# Tuning an antibody Fv against LexA

The starting design is an antibody Fv whose heavy chain (HC) makes nearly all the contacts with its target, the SOS regulatory protein LexA from Actinomycetes. Every structure and binding outcome here is computed, not measured.

Target: MAPSPPAERQQPFLTAEENFEEALTLPASLVGHGDFFTLRVRGDSMIEAAICDGDIVVVRRQPTADNGAIVAAMLDGEATVKVLQVTDGHVRLLPRNPHYPPVDADDATILGLVVSILRRLR

Starting design: VH: EVQLVESGGGLVQPGGSLRLSCATSGFFFEFFSMSWVRQAPGKGLVWIGEVDEFGTTINYTPSLKDQFTISRDNAKNTLYLQMNSLRAEDTAVYYCTRVKHIVKHPGAKTLDYWGQGTLVTVSS VL: DIQMTQSPSSLSASVGDRVTITCRASQDISKYLNWYQQKPGKAPKLLIYYADDLKSGVPSRFSGSGSGTDFTFTISSLQPEDIATYYCQQYYGYPWTFGQGTKLEIK

This is the structural model for those sequences.
């Protein structure tokens, strides 16, 4: 039993896990309160934030995030996981890998805040 | 591409009811608040209300609150407007709109995509 | 409710003219104001958000300014395709409200 009962973590999180092979129940003490969904990470643009290819990121659905947060964002019809930068009236999505450039993202949509990472080791 | 397609308009007698639908595609519907706006013939735009992305927080223009109900079905990517006790002044084109939060200005919102509208005519 | 008053209600101008439309809010709305263009028979389109930010893809002849209660929309050099009705809209508070519109015609 999780030490902090996740009473607030109910049905919306399970429906947001449609990209998993199986449903996962996660306690609120781990992910916090809200509605969640998951994305599978493809690529290594966030490797220096310890987000690796094949990881599952747990995302709290919200339309905004603070500057510097790791977000799931939609740009040009594709979802991506990056660091949000809002500076001098411009929005950029920053990778955490020096081999990738920042992406201009004034037209991005925030899908939510990345709150946890799940990694299968086997 | 983002598409919003309203349907369900038509001719209805005073006192009648009508349900409008807005079928959406080309974006992840469940991540956006949605809104209804109407425009009587030859008149300006009147905001009806907004429903949040979860379908739980709904705000209405107060004079329309008892008459109209906004709902959404995220599984079907569809926004709804239930209209009751219709009167001649409810004759209008009804637009479905998407609400977008502006990332660079927290708190800023826009109606960034609009459907083509569906005409509702209330006539005795 | 926050009332939005546009001026003028209509105007005619020649191609190349500078066109100015104003919008006045009944209370301080900070910069929570958008401008929309509606061409005849079409749905409105967003042009300017947050009082003075141009939506991506909108021609640079369009601009906005203002904060608080007084807002201005400008077309620096009117083009034939700019025939439309223009609306301001506040979202500072519920209910969201539009100005009554300004019809713009070409002489």
């Amino acid at each position: 039993m999780a030490p902090s009962p996740p009473a607030e973590r109910q049905q919306p999180f399970l429906t947001a896990e449609e990209n998993f092979e199986e449903a996962l129940t996660l306690p609120a003490s781990l992910v916090g309160h809200g509605d969640f969904f998951t994305l599978r990470v493809r690529g290594d643009s966030m490797i220096e934030a310890a987000i690796c290819d094949g990881d599952i990121v747990v995302v709290r659905r919200q339309p905004t995030a603070d500057n510097g947060a790791i977000v799931a964002a939609m740009l040009d019809g594709e979802a991506t996981v990056k660091v949000l930068q809002v500076t001098d009236g411009h929005v950029r999505l920053l990778p955490r890998n020096p081999h990738y450039p920042p992406v201009d993202a004034d037209d991005a949509t925030i899908l939510g805040l990345v709150v946890s990472i799940l990694r299968r080791l086997r | 591409e983002v598409q919003l397609v309203e349907s369900g308009g038509g001719l209805v007698q005073p006192g009648g009811s009508l349900r409008l639908s807005c079928a959406t595609s080309g974006f992840f519907f469940e991540f956006f608040s949605m809104s209804w706006v109407r425009q009587a013939p030859g008149k300006g735009l009147v905001w009806i209300g907004e429903v949040d992305e979860f379908g739980t927080t709904i705000n209405y223009t107060p004079s329309l609150k008892d008459q109209f109900t906004i709902s959404r079905d995220n599984a079907k990517n569809t926004l709804y407007l239930q209209m009751n006790s219709l009167r001649a002044e409810d004759t209008a084109v009804y637009y479905c709109t998407r609400v977008k939060h502006i990332v660079k200005h927290p708190g800023a919102k826009t109606l960034d995509y609009w459907g083509q509208g569906t005409l509702v005519t209330v006539s005795s | 409710d926050i009332q939005m008053t546009q001026s003028p209600s209509s105007l005619s101008a020649s191609v190349g003219d500078r066109v100015t439309i104003t919008c006045r809010a009944s209370q301080d709305i900070s910069k929570y104001l958008n401008w929309y263009q509606q061409k005849p028979g079409k749905a409105p389109k967003l042009l300017i958000y947050y009082a003075d930010d141009l939506k991506s893809g909108v021609p640079s002849r369009f601009s906005g300014s203002g904060s608080g209660t007084d807002f201005t929309f400008t077309i620096s050099s009117l083009q034939p395709e700019d025939i439309a009705t223009y609306y301001c809209q506040q979202y500072y508070g519920y209910p969201w409200t539009f100005g009554q519109g300004t019809k713009l015609e070409i002489k």

Numbering is sequential along each chain, including the light chain (LC). In CDR-H1, HC F31 lies against target F37, R61 and L111, while HC F28, E30 and F32 meet target M74, R61 and T109 respectively. HC F54 in CDR-H2 covers target D35 and R61. CDR-H3 reaches target P63, D107 and a nonpolar patch around V91.

1. What does HC F31M+F54R do to the starting design? Predicted affinity falls sharply. Both phenylalanines flanked target R61, and without them the complex cannot be modelled reliably. Methionine lacks a flat face and arginine may repel R61, but the two effects cannot be separated.

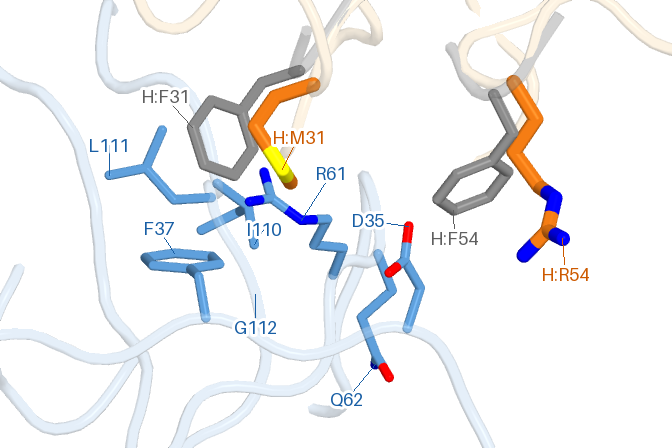
HC F31M+F54R near target D35, F37, R61 and L111, with old side chains gray, new ones orange and target residues blue. Dashes in these pictures mark polar contacts in a single prediction; a bond that most other predictions lack is treated as absent in the text.

2. How does HC F31L+V103I fare? It is a large predicted loss. HC V103, in CDR-H3, sat against target L84, V91 and I110, and the variant has no dependable placement. Both mutations keep hydrophobic character, so shape may matter at one or both sites.

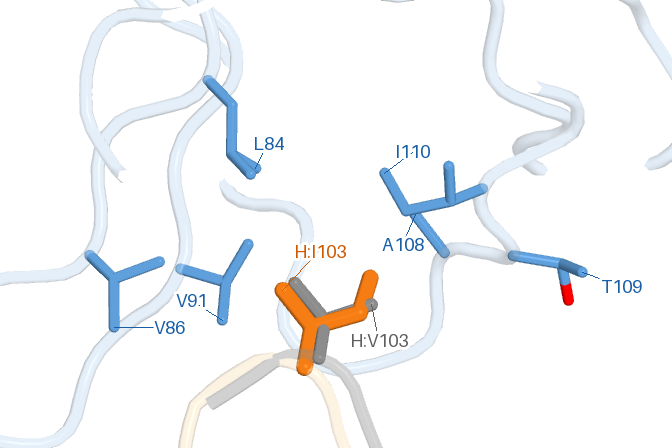
HC V103I beside target L84, V91 and I110.

3. What follows from HC E30V? It is predicted to be harmless, with no real gain, and is not kept. The backbone hydrogen bond to target R61 survives, though the packing against that residue goes. New contacts from HC F31 to target L14 and from HC K100 to target T109 may compensate.

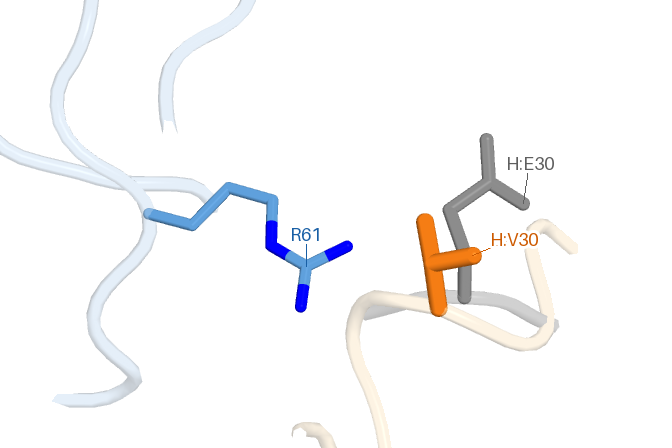
HC E30V beside target R61.

4. What is the effect of HC F31D? It is computed to be strongly unfavorable, and no clear binding mode remains. Aspartate could in principle pair with target R61, but it probably cannot replace a ring against nonpolar target F37 and L111.

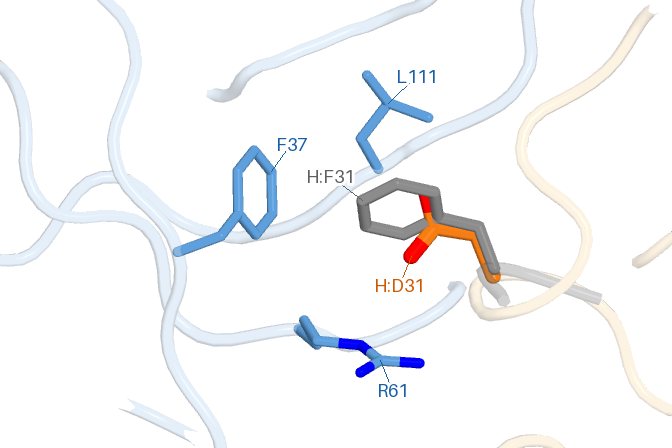
HC F31D, laid onto the earlier design's pose, near target F37, R61 and L111.

5. And HC F31I? Predicted affinity falls steeply, with the docking left uncertain. Isoleucine is hydrophobic but branched and not flat, which suggests that the site formed by target F37, R61 and L111 needs more than a greasy side chain.

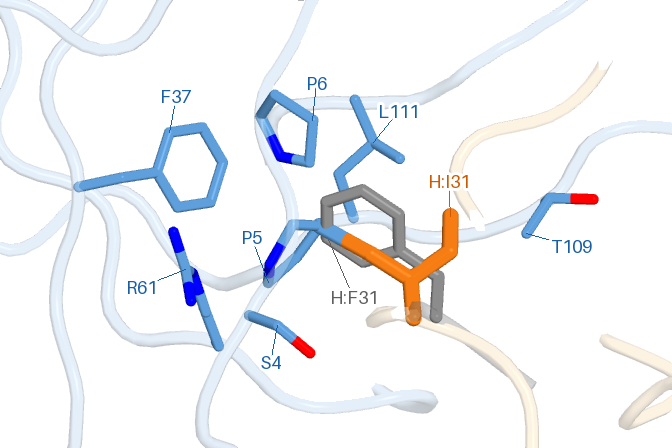
HC F31I near target F37, R61 and L111.

6. What happens with HC F28G+LC S56K? The pair is predicted to improve binding, and this design becomes the current lead. Glycine gives up the contact with target M74. In CDR-L2, where serine only grazed target D107, lysine now lies against it and forms a salt bridge. HC K104 also gains a salt bridge to target D106, and HC E53 meets target P63. Charge pairing with this acidic loop is a plausible cause, though neither mutation is tested alone.

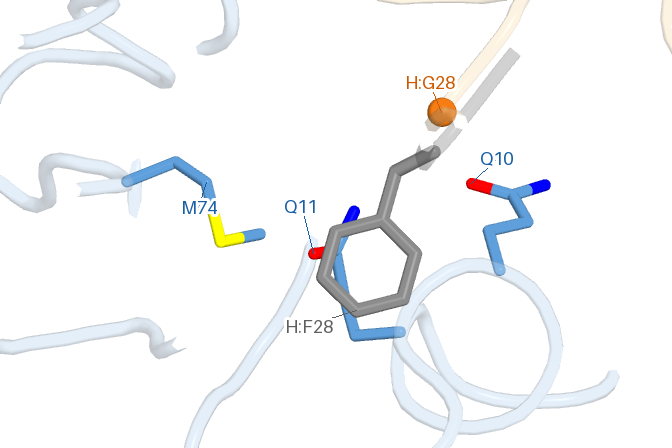
HC F28G near target Q10, Q11 and M74.

7. How does the current lead respond to HC F31R? The mutation is predicted to be very harmful, and the Fv has no settled position. It replaces a ring with a positive charge beside target R61, likely adding repulsion to the loss of nonpolar packing.

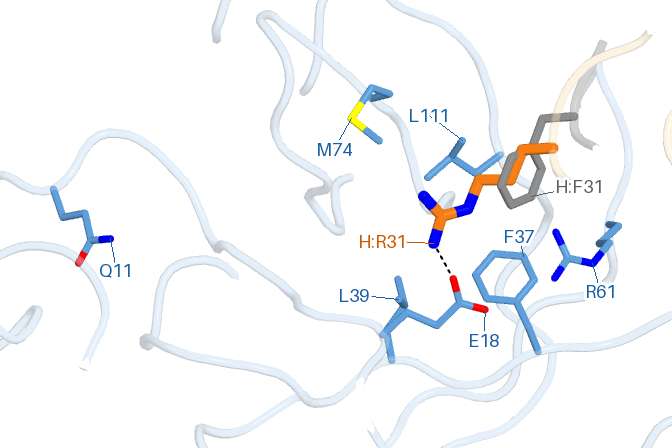
HC F31R near target F37, R61 and L111.

8. What comes of HC K100Q+H101Y in CDR-H3? The result is a large predicted loss. The lysine hydrogen-bonded to the backbone of target D107 and the histidine rested on target P63, whereas the variant yields no trustworthy complex. Losing charge near the acidic loop or adding bulk near the proline could be responsible.

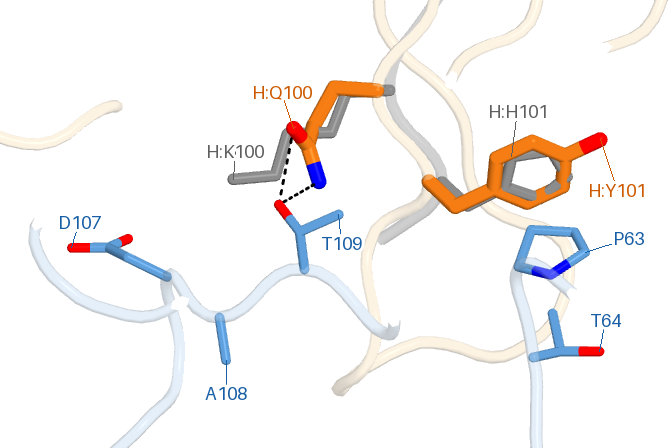
HC K100Q+H101Y near target P63, T64, D107 and T109.

9. Where does HC F31S+F54Y leave the design? Predicted affinity falls far below that of the current lead, and no placement is convincing. Tyrosine keeps a ring for target D35 and R61, while serine offers little to target F37 and L111. Serine is the likelier cause, but tyrosine is not cleared.

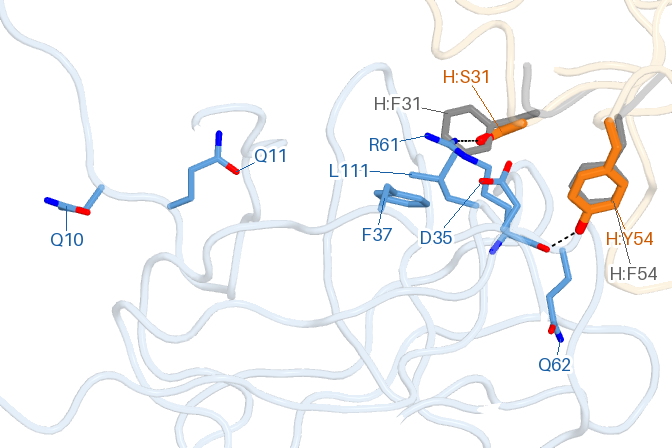
HC F31S+F54Y near target D35, F37, R61 and L111.

10. What about HC F31V+V103I? It is computed to be highly unfavorable, with no reliable interface. Valine probably underfills the space beside target F37 and L111. The extra carbon at HC 103 cannot be judged, because it again accompanies the loss of HC F31.

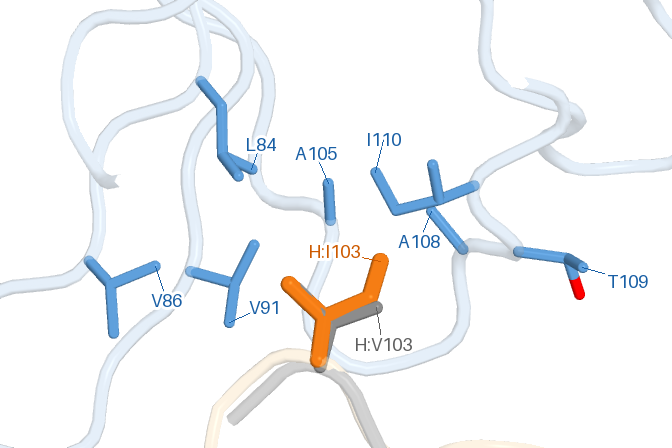
HC V103I among target L84, V86, V91 and I110.

11. How does HC F31T compare with the current lead? It is predicted to impair binding severely, leaving the orientation unresolved. Small, polar threonine presumably cannot span target F37, R61 and L111 as the ring does.

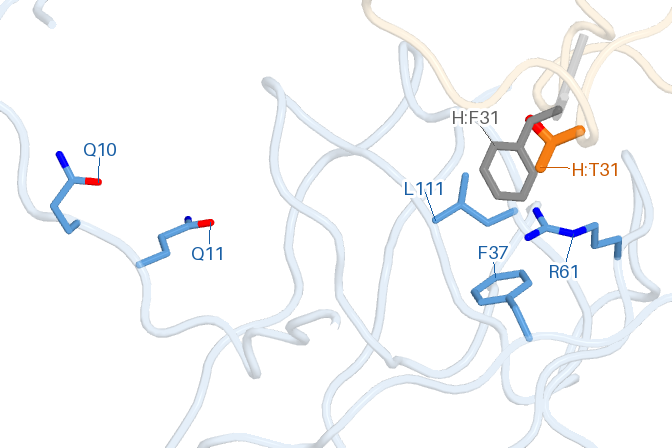
HC F31T near target F37, R61 and L111.

12. What does HC E30V do in the current lead? This time it is a predicted gain and is carried forward. Valine, like glutamate, lies against target R61 and hydrogen-bonds to it through the backbone, so the contacts do not explain the improvement. The contrast with design 3 suggests a dependence on the mutations adopted in design 6.

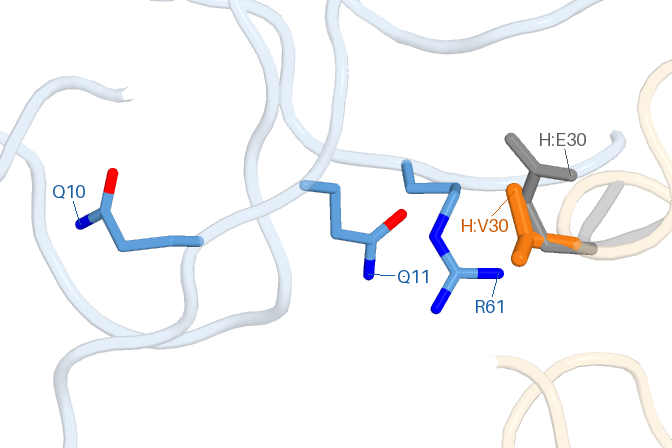
HC E30V near target Q10, Q11 and R61.

13. What results from HC F31V+F54W? Predicted affinity falls heavily, and the complex is too uncertain to read. Tryptophan may crowd target D35 and R61, but removing the ring at HC 31 could account for the outcome by itself.

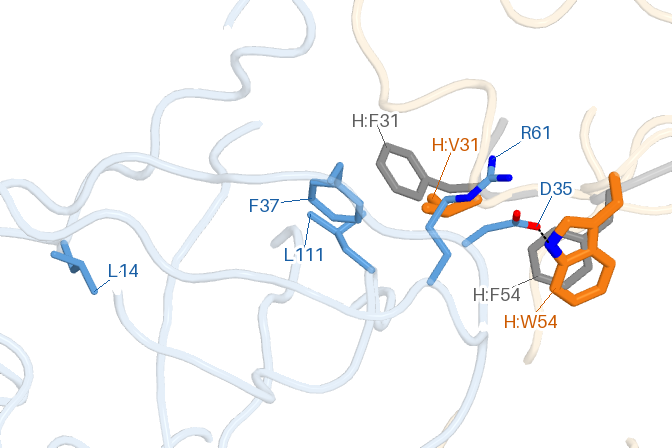
HC F31V+F54W near target D35, F37, R61 and L111.

14. How does HC E53P+H101T turn out? It is predicted to be very harmful, with no credible docking. Both original residues touched target P63, and HC E53, in CDR-H2, made a backbone hydrogen bond to target R61. Proline may distort that backbone, while threonine removes a ring from beside P63.

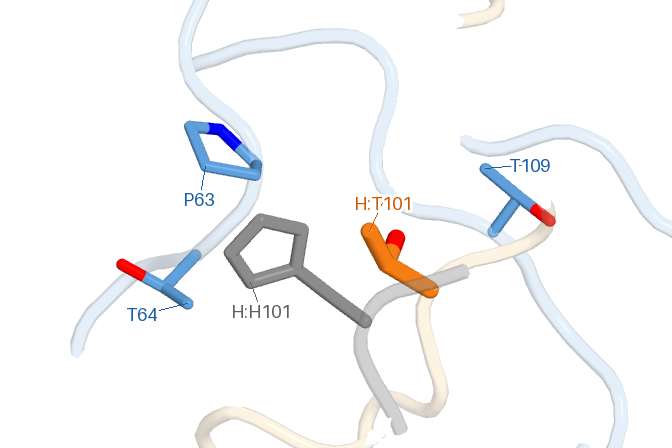
HC H101T near target P63, T64 and T109.

15. What is the outcome of HC V30T+K104R? Predicted affinity falls sharply, and no firm pose emerges. The valine met target R61, while the lysine ran along target G89 and V91 and formed a salt bridge with D106. Threonine preserves size and arginine preserves charge, so added polarity or a bulkier tip may be the problem.

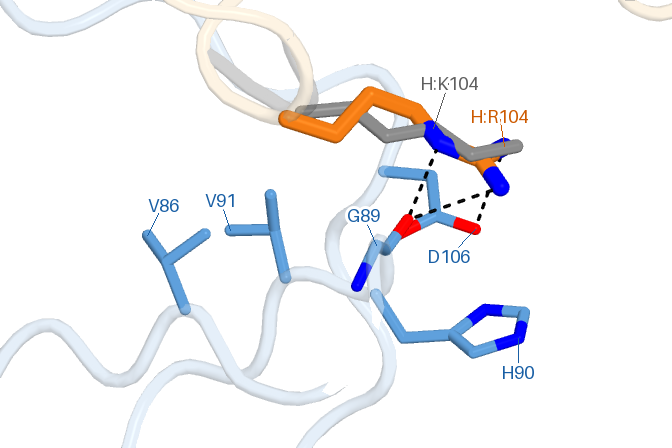
HC K104R near target G89, V91 and D106.

16. What does HC F54S+H101F bring? It is a large predicted loss, although the complex can still be modelled. Phenylalanine at HC 101 keeps the contact with target P63, but serine at HC 54 loses target R61 and only brushes D35. That points to the missing ring at HC 54, without isolating it.

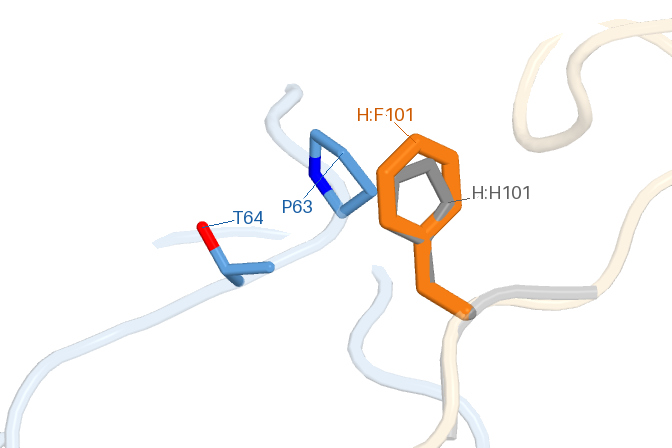
HC H101F beside target P63 and T64.

17. How does HC E53I+T110A perform? It is computed to be favorable and becomes the current lead. Isoleucine keeps the backbone hydrogen bond to target R61 and trades contact with target P63 for packing along R61 and Q62. HC 110, in CDR-H3, has no lasting target contact before or after, while HC K100 gains hydrogen bonds to target T109 and the backbone of A108. Better packing or a subtle loop adjustment could each contribute.

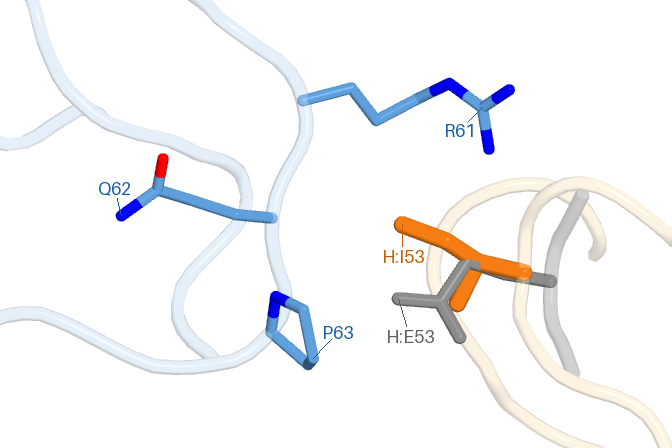
HC E53I beside target R61, Q62 and P63.

The best design overall is design 17, carrying HC F28G+E30V+E53I+T110A and LC S56K. Its predicted binding is far better than that of the start, and its modelled interface is moderately confident.

Final design: VH: EVQLVESGGGLVQPGGSLRLSCATSGFGFVFFSMSWVRQAPGKGLVWIGEVDIFGTTINYTPSLKDQFTISRDNAKNTLYLQMNSLRAEDTAVYYCTRVKHIVKHPGAKALDYWGQGTLVTVSS VL: DIQMTQSPSSLSASVGDRVTITCRASQDISKYLNWYQQKPGKAPKLLIYYADDLKKGVPSRFSGSGSGTDFTFTISSLQPEDIATYYCQQYYGYPWTFGQGTKLEIK

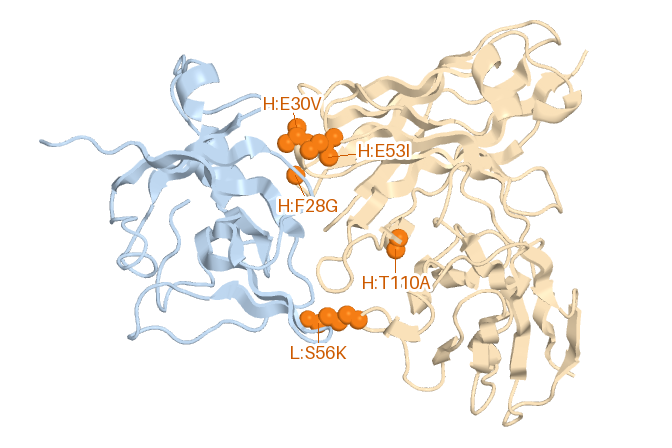
The whole final complex, with the target pale blue, the binder pale orange and side chains that differ from the start as orange spheres.

The predictions favor phenylalanine at HC 31 above all, set against target L14, F37, R61 and L111. Every single substitution tried there, whether charged, polar or aliphatic, brings a large predicted loss. Around target R61, they favor backbone hydrogen bonds from HC 30 and 53, with branched nonpolar side chains at both, and a phenylalanine at HC 54.

At the acidic loop, the favored design places lysines at HC 104 and LC 56, facing target D106 and D107, and at HC 100, reaching target A108 and T109. It also keeps HC H101 against target P63 and T64, and HC V103 on the nonpolar patch of target L84, V91 and I110. The ring at HC 28 appears dispensable, at least alongside LC S56K.

The predictions argue against replacing HC F31 and, less firmly, against shrinking HC F54 or placing proline at HC 53. Changes at HC 100, 101, 103 and 104 also call for caution, though each is seen only alongside another mutation.